# Exploring a minibinder's interface with HypA

Our target is the [NiFe] hydrogenase nickel incorporation protein HypA from Reinekea.

Target sequence: MHELSLCQALVTLVRERVGPRPITQLRRITVAIGSLAGVDADAFAFAFGAIRDQALHTACQLELVSVAAMAVCDNCGRRGAIVYASAGCVRCGHWPLVLEPGGDDIYLSDLQFIDSGCDINSIQ

Starting binder sequence: GLELERRRYEIIFPFKSKEEAKRKVEFLEREYKEVEIYPLIKTLKSGEKIIFLIVFIYEYVPIN

Co-folded model of the target and the binder:
Amino acid sequence: MHELSLCQALVTLVRERVGPRPITQLRRITVAIGSLAGVDADAFAFAFGAIRDQALHTACQLELVSVAAMAVCDNCGRRGAIVYASAGCVRCGHWPLVLEPGGDDIYLSDLQFIDSGCDINSIQ
Amino acid sequence: GLELERRRYEIIFPFKSKEEAKRKVEFLEREYKEVEIYPLIKTLKSGEKIIFLIVFIYEYVPIN
């Protein structure tokens, strides 16, 4: 299953980011899903629930955030959400448009820990 | 029952030319009854710009 493989990759990344901390200190995982990522959010959440107890811990929460895919026309400079399949630029008709990062991907957005002042969402 | 499940399949096709990508769009639109095609430009790690099609194909299959 595609979503299960994504969840396993997510868990590997999460464990890397948690490092030497006890995994039980991880309260919440926030995952961004781009509108063109081809990821079924319900299936992803189901797959996460199936592996959470063994790979992380039972109280760890998953938060899913939708991210609109954005594109730029390199002919006229217009930037906008990609809302119509096969559409060129709504201003000038140019095709294809330049995809901005994140809209075709699923990625770890944030980790939240219990009893910690550590700010992990600022690491780039 | 007669319940149907809408399944989505994703395929990604890379092209170096707009003409080849356009022909593929036309083929896919003829081949599949319900399809969404997003032709976009992405820059590879090498710095090369490619045209790629993100293609979602929708099919309805019986549940049970």

Every structure and outcome here is a model's prediction, and none has been measured.

## Around target Asp104 and Leu36

If we apply K42N to the binder, predicted binding drops sharply. Lys42, on the binder's second strand, forms a salt bridge with target Asp104. Asparagine is shorter and uncharged, and with it the model cannot place the binder reliably. The missing charge pair is a likely cause, and the starting sequence remains our working design.

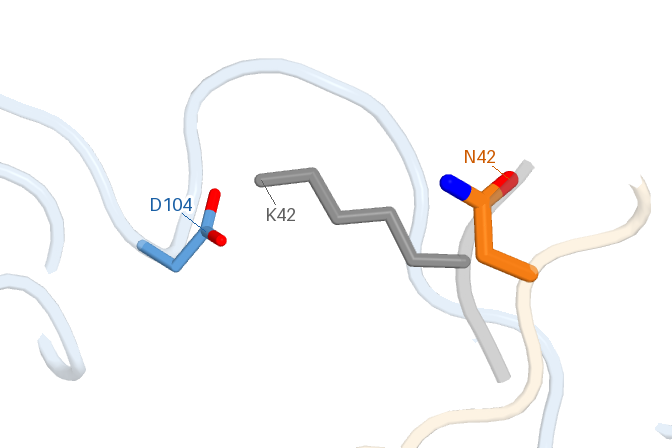
K42N is overlaid on the earlier pose beside target Asp104, with the old side chain gray, the new one orange and the target blue. Only one of the repeated predictions is pictured each time, with dashes for its possible hydrogen bonds; the text follows the consensus of the predictions, so the two can differ.

Under I54L, predicted binding is roughly preserved. Either side chain reaches from the binder's third strand to target Leu36. Elsewhere, contacts appear with target Trp95 and Pro96, while others to Ile82, Ser86 and Leu97 disappear, perhaps balancing out. We keep Ile54.

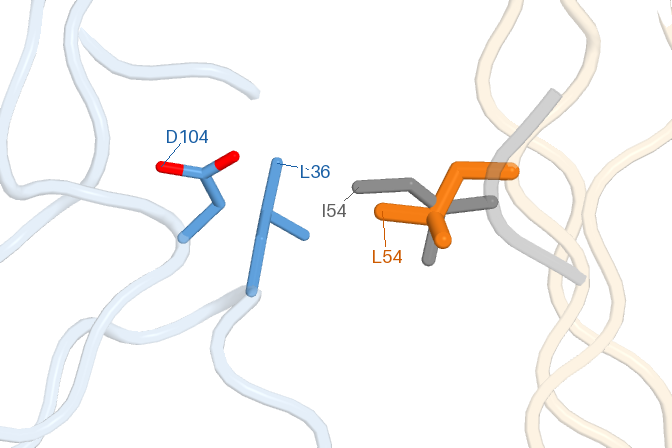
I54L is shown with target Leu36 and Asp104.

The I12R mutant is expected to bind better than the working design. Ile12, on the binder's first strand, has no lasting contact with HypA. Arginine hydrogen-bonds to the backbone of target Leu36 and Asp104 and forms a salt bridge with that aspartate. Its length and positive charge apparently put an idle position to work, and we carry I12R forward.

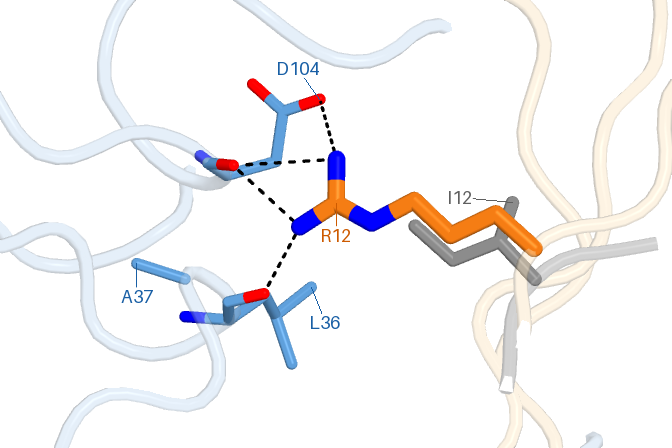
I12R appears beside target Leu36, Ala37 and Asp104.

## The binder's second strand

Against this working design, Y38W/L40G/I41M ranks far lower for predicted binding. Beforehand, binder Tyr38 rests against target Leu36, Ile82, Tyr84 and Ala85, and binder Leu40 against Ile82, Leu97 and Leu99. Binder Ile41 covers target Pro96 and Val98 while pairing its backbone with Leu97 and Leu99.

The mutant has no dependable bound arrangement to inspect. Tryptophan might crowd its site, and glycine removes a hydrophobic side chain while making the strand more flexible, but we cannot separate the three mutations. We keep none.

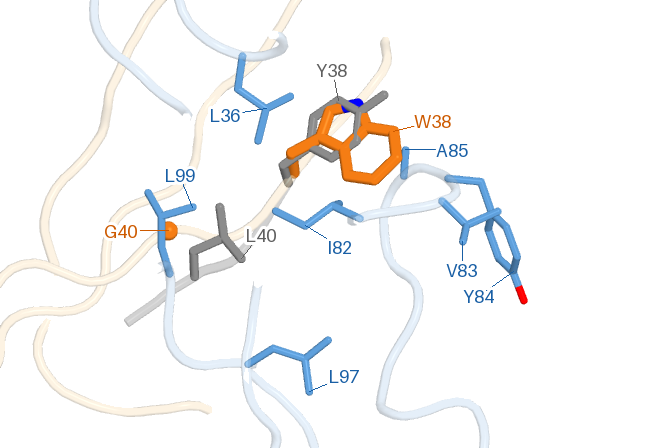
Y38W and L40G are overlaid on the earlier pose, near target Leu36, Ile82, Tyr84, Leu97 and Leu99.

## The binder's first and third strands

The modeled complex suggests that E10Q tightens binding. Glu10, on the binder's first strand, only grazes target Ala37 and Gly38, whereas glutamine hydrogen-bonds to the backbone of target Leu36. An amide can donate a hydrogen bond where a carboxylate cannot, which plausibly outweighs the contacts lost by binder Arg8 and Pro39. E10Q joins the working design.

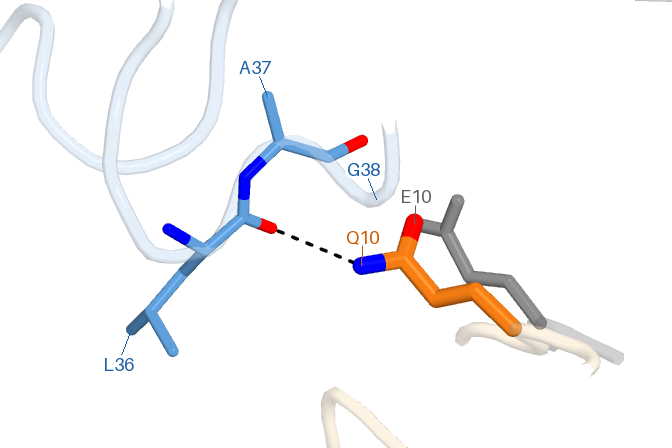
E10Q is shown with target Leu36, Ala37 and Gly38.

If we make I50V, predicted binding stays about level. Neither residue at this third-strand position holds a contact with HypA, so trimming a methyl group probably matters little. We leave the working design alone.

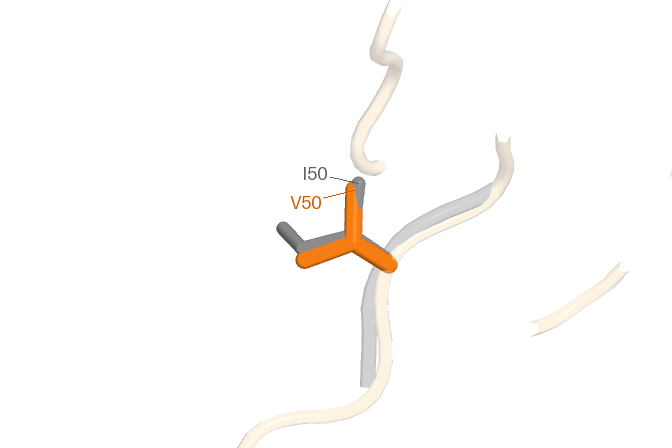
I50V is shown with no target residue close enough to draw.

With R8E, modeled binding is impaired. Binder Arg8 only brushes target Gly38 and Val39, and glutamate still brushes Gly38. Elsewhere, binder Ala21 gains contact with target Trp95, and binder Glu36 loses target Ala85. These shifts don't clearly explain the decline, though the charge reversal may contribute. Arg8 stays.

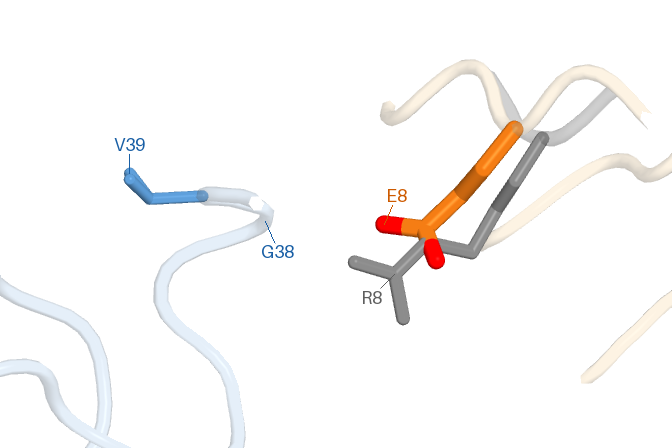
R8E appears beside target Gly38 and Val39.

## Around target Trp95 and Pro96

V25I/I50V/F52I is predicted to outperform the working design. In the binder's helix, Val25 hardly reaches target Trp95, while the larger isoleucine settles against it. Binder positions 50 and 52 make no consistent target contact before or after. Better hydrophobic packing on the tryptophan is an appealing explanation, and I50V alone changes little, but we cannot exclude an indirect effect of F52I. All three mutations go forward.

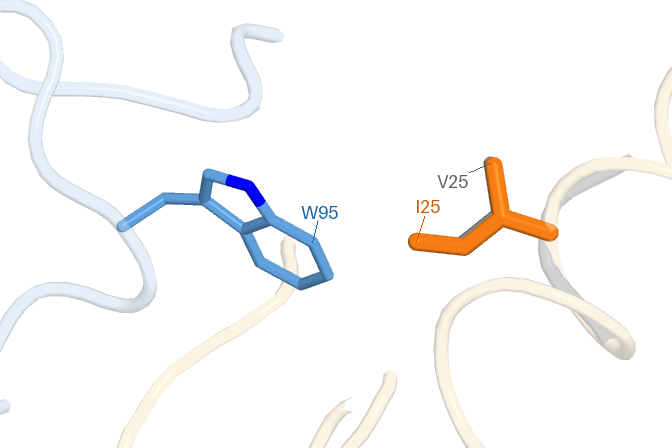
V25I is shown next to target Trp95.

Compared with that working design, Q10E/K18V/K24F ranks far lower in computed binding. Binder position 10 gives up its hydrogen bond to target Leu36. In the helix, Lys18 lies against target Trp95 and Pro96 and hydrogen-bonds to the Trp95 backbone; valine retains only the Pro96 contact. Binder position 24 engages HypA in neither form, while binder Arg8 regains its contacts with target Gly38.

Undoing E10Q probably costs something, as may the lost hold on Trp95, but their shares are unknown. We set this mutant aside.

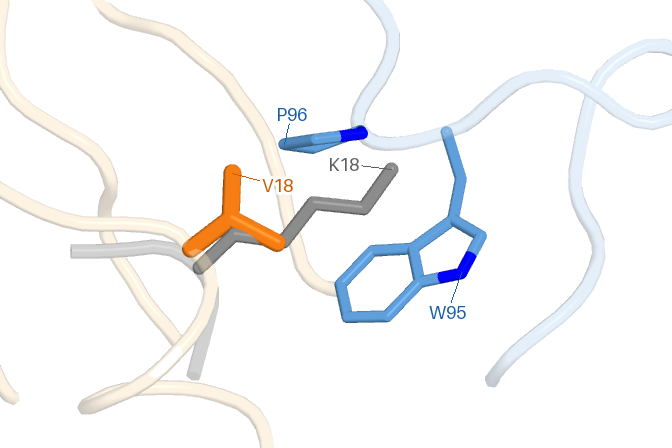
K18V appears with target Trp95 and Pro96.

The model suggests that I41V/I51V/I54V loosens binding. Each mutation removes one methyl group. Binder Val41 keeps the packing partners and backbone bonds of isoleucine, and Val51 still meets target Pro96. The visible change is at binder position 54, where isoleucine now rests on target Leu36 and Asp104 but valine merely skims Leu36. Thinner packing at any of the three could contribute, and we retain the isoleucines.

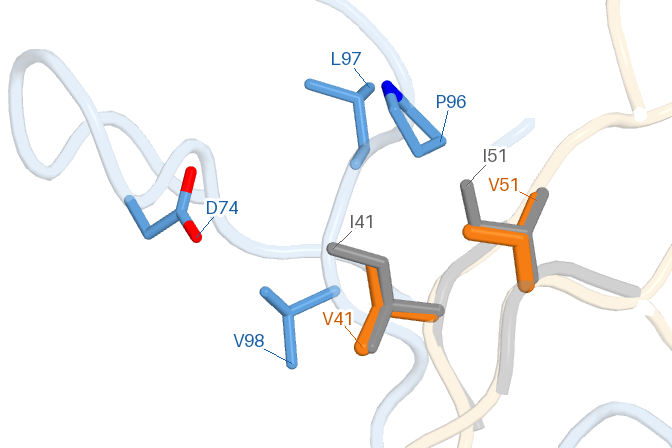
I41V and I51V are shown with target Asp74, Pro96, Leu97 and Val98.

## Around target Ile82 and its neighbors

If we introduce Y38M, binding is expected to fall. The binder's tyrosine spans target Leu36, Ile82, Tyr84 and Ala85, and methionine keeps only Ala85. Binder Phe56 also loses target Gly38. A slender, flexible chain seems a poor substitute for a broad ring here, so Tyr38 stays.

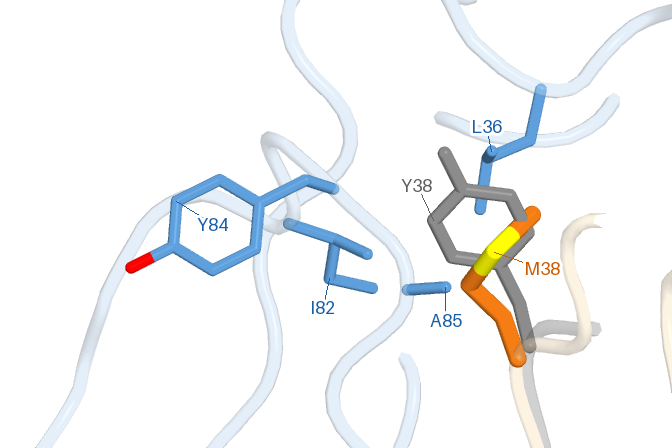
Y38M is shown among target Leu36, Ile82, Tyr84 and Ala85.

Under Y38L, predicted binding is also impaired. Leucine holds the other side of the patch, target Leu36 and Ile82, but misses Tyr84 and Ala85. Binder Phe56 loses target Leu36 and Gly38 too. Being hydrophobic is apparently not enough to cover this surface, and again we keep tyrosine.

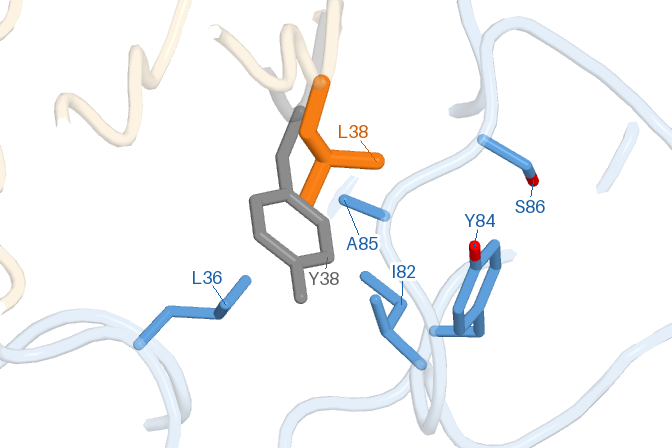
Y38L appears with target Leu36, Ile82, Tyr84, Ala85 and Ser86.

The L40Q mutant is expected to bind far worse than the working design. Recall that binder Leu40 nestles among target Ile82, Leu97 and Leu99. Glutamine would put a polar amide among side chains that cannot hydrogen-bond to it. That explanation is an inference, since the model finds no trustworthy placement for this mutant. We retain leucine.

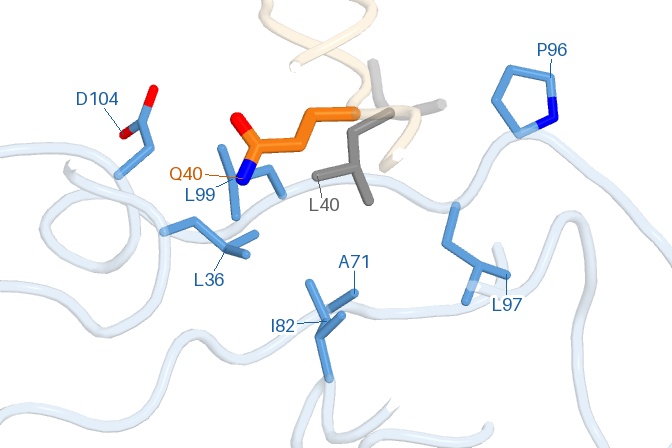
L40Q is overlaid on the earlier pose, with target residues including Ile82, Leu97 and Leu99.

Set beside the working design, Y38F ranks about equally for predicted binding. Phenylalanine preserves the contacts with target Leu36, Ile82, Tyr84 and Ala85. Taken with the methionine and leucine mutants, this suggests that the aromatic ring does the work and the hydroxyl is dispensable. With no clear gain, Tyr38 remains.

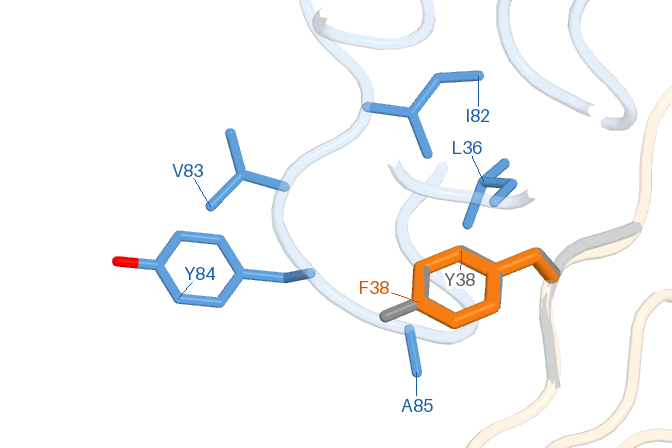
Y38F is shown with target Leu36, Ile82, Val83, Tyr84 and Ala85.

The modeled complex suggests that I37V leaves binding essentially unchanged. Binder Ile37 sits at the fringe of target Ala85 and Ser86, while valine forms hydrogen bonds to Ser86 through its backbone. Notice that extra bonds in a model need not bring a better outcome. We keep Ile37.

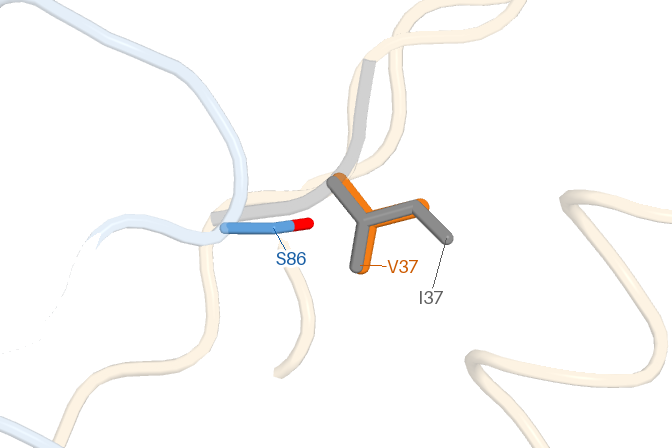
I37V appears beside target Ser86.

If we apply K18N/L40I/I54F, predicted binding falls steeply. Binder Asn18 keeps the hydrogen bond and packing with target Trp95 but loses Pro96. Binder Ile40 retains target Leu99 while losing Ile82 and Leu97, and Phe54 still meets target Leu36 and Asp104. Elsewhere, binder Pro39 gains target Ser86, and binder Phe56 loses Gly38.

Isoleucine branches closer to the backbone than leucine and may fit position 40 poorly, although this mutant cannot isolate that effect. We adopt none of these mutations.

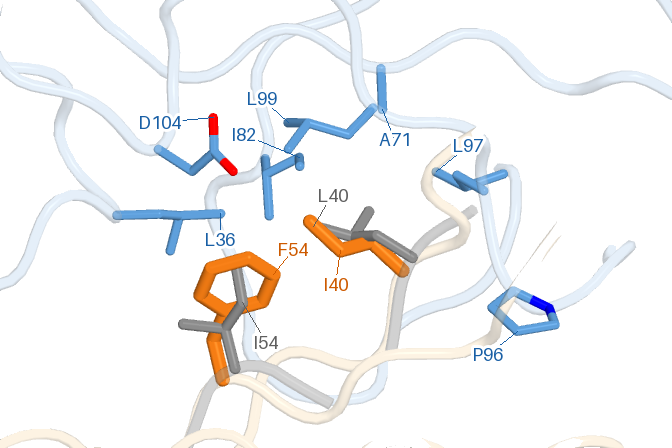
L40I and I54F are shown with target residues including Leu36, Ile82, Leu97, Leu99 and Asp104.

## The whole interface

Our best design carries E10Q/I12R/V25I/I50V/F52I. Its interface is modeled with confidence, and it is predicted to bind far better than the start.

Final binder sequence: GLELERRRYQIRFPFKSKEEAKRKIEFLEREYKEVEIYPLIKTLKSGEKVIILIVFIYEYVPIN

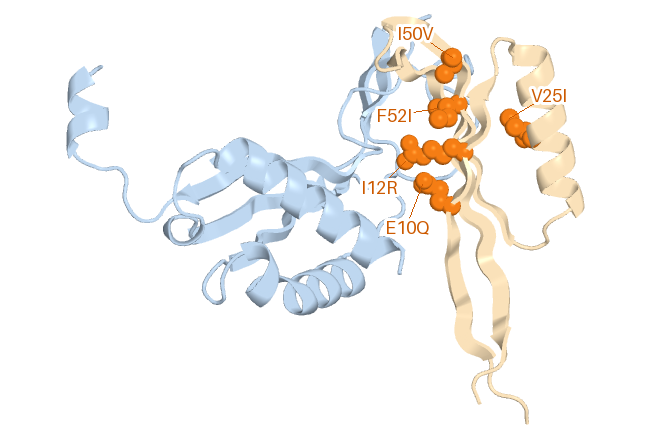
The final complex shows the target in pale blue and the binder in pale orange, with side chains that differ from the start as orange spheres.

So what does HypA want from a binder? Along the binder's second strand, the predictions favor a tyrosine or phenylalanine ring at 38, leucine at 40, and isoleucine at 41, whose backbone pairs with the target's. They favor positive side chains, Arg12 and Lys42, facing target Asp104, and a hydrogen-bond donor, Gln10, at the backbone of target Leu36. Isoleucine or leucine suits binder position 54. With less certainty, because the evidence comes from combined mutations, they favor binder Lys18 and Ile25 against target Trp95.

The same predictions advise against acidic residues at binder positions 8 and 10, losing the ring at 38, a polar side chain at 40, removing the charge at 42, and trimming the isoleucines at 41, 51 and 54 together.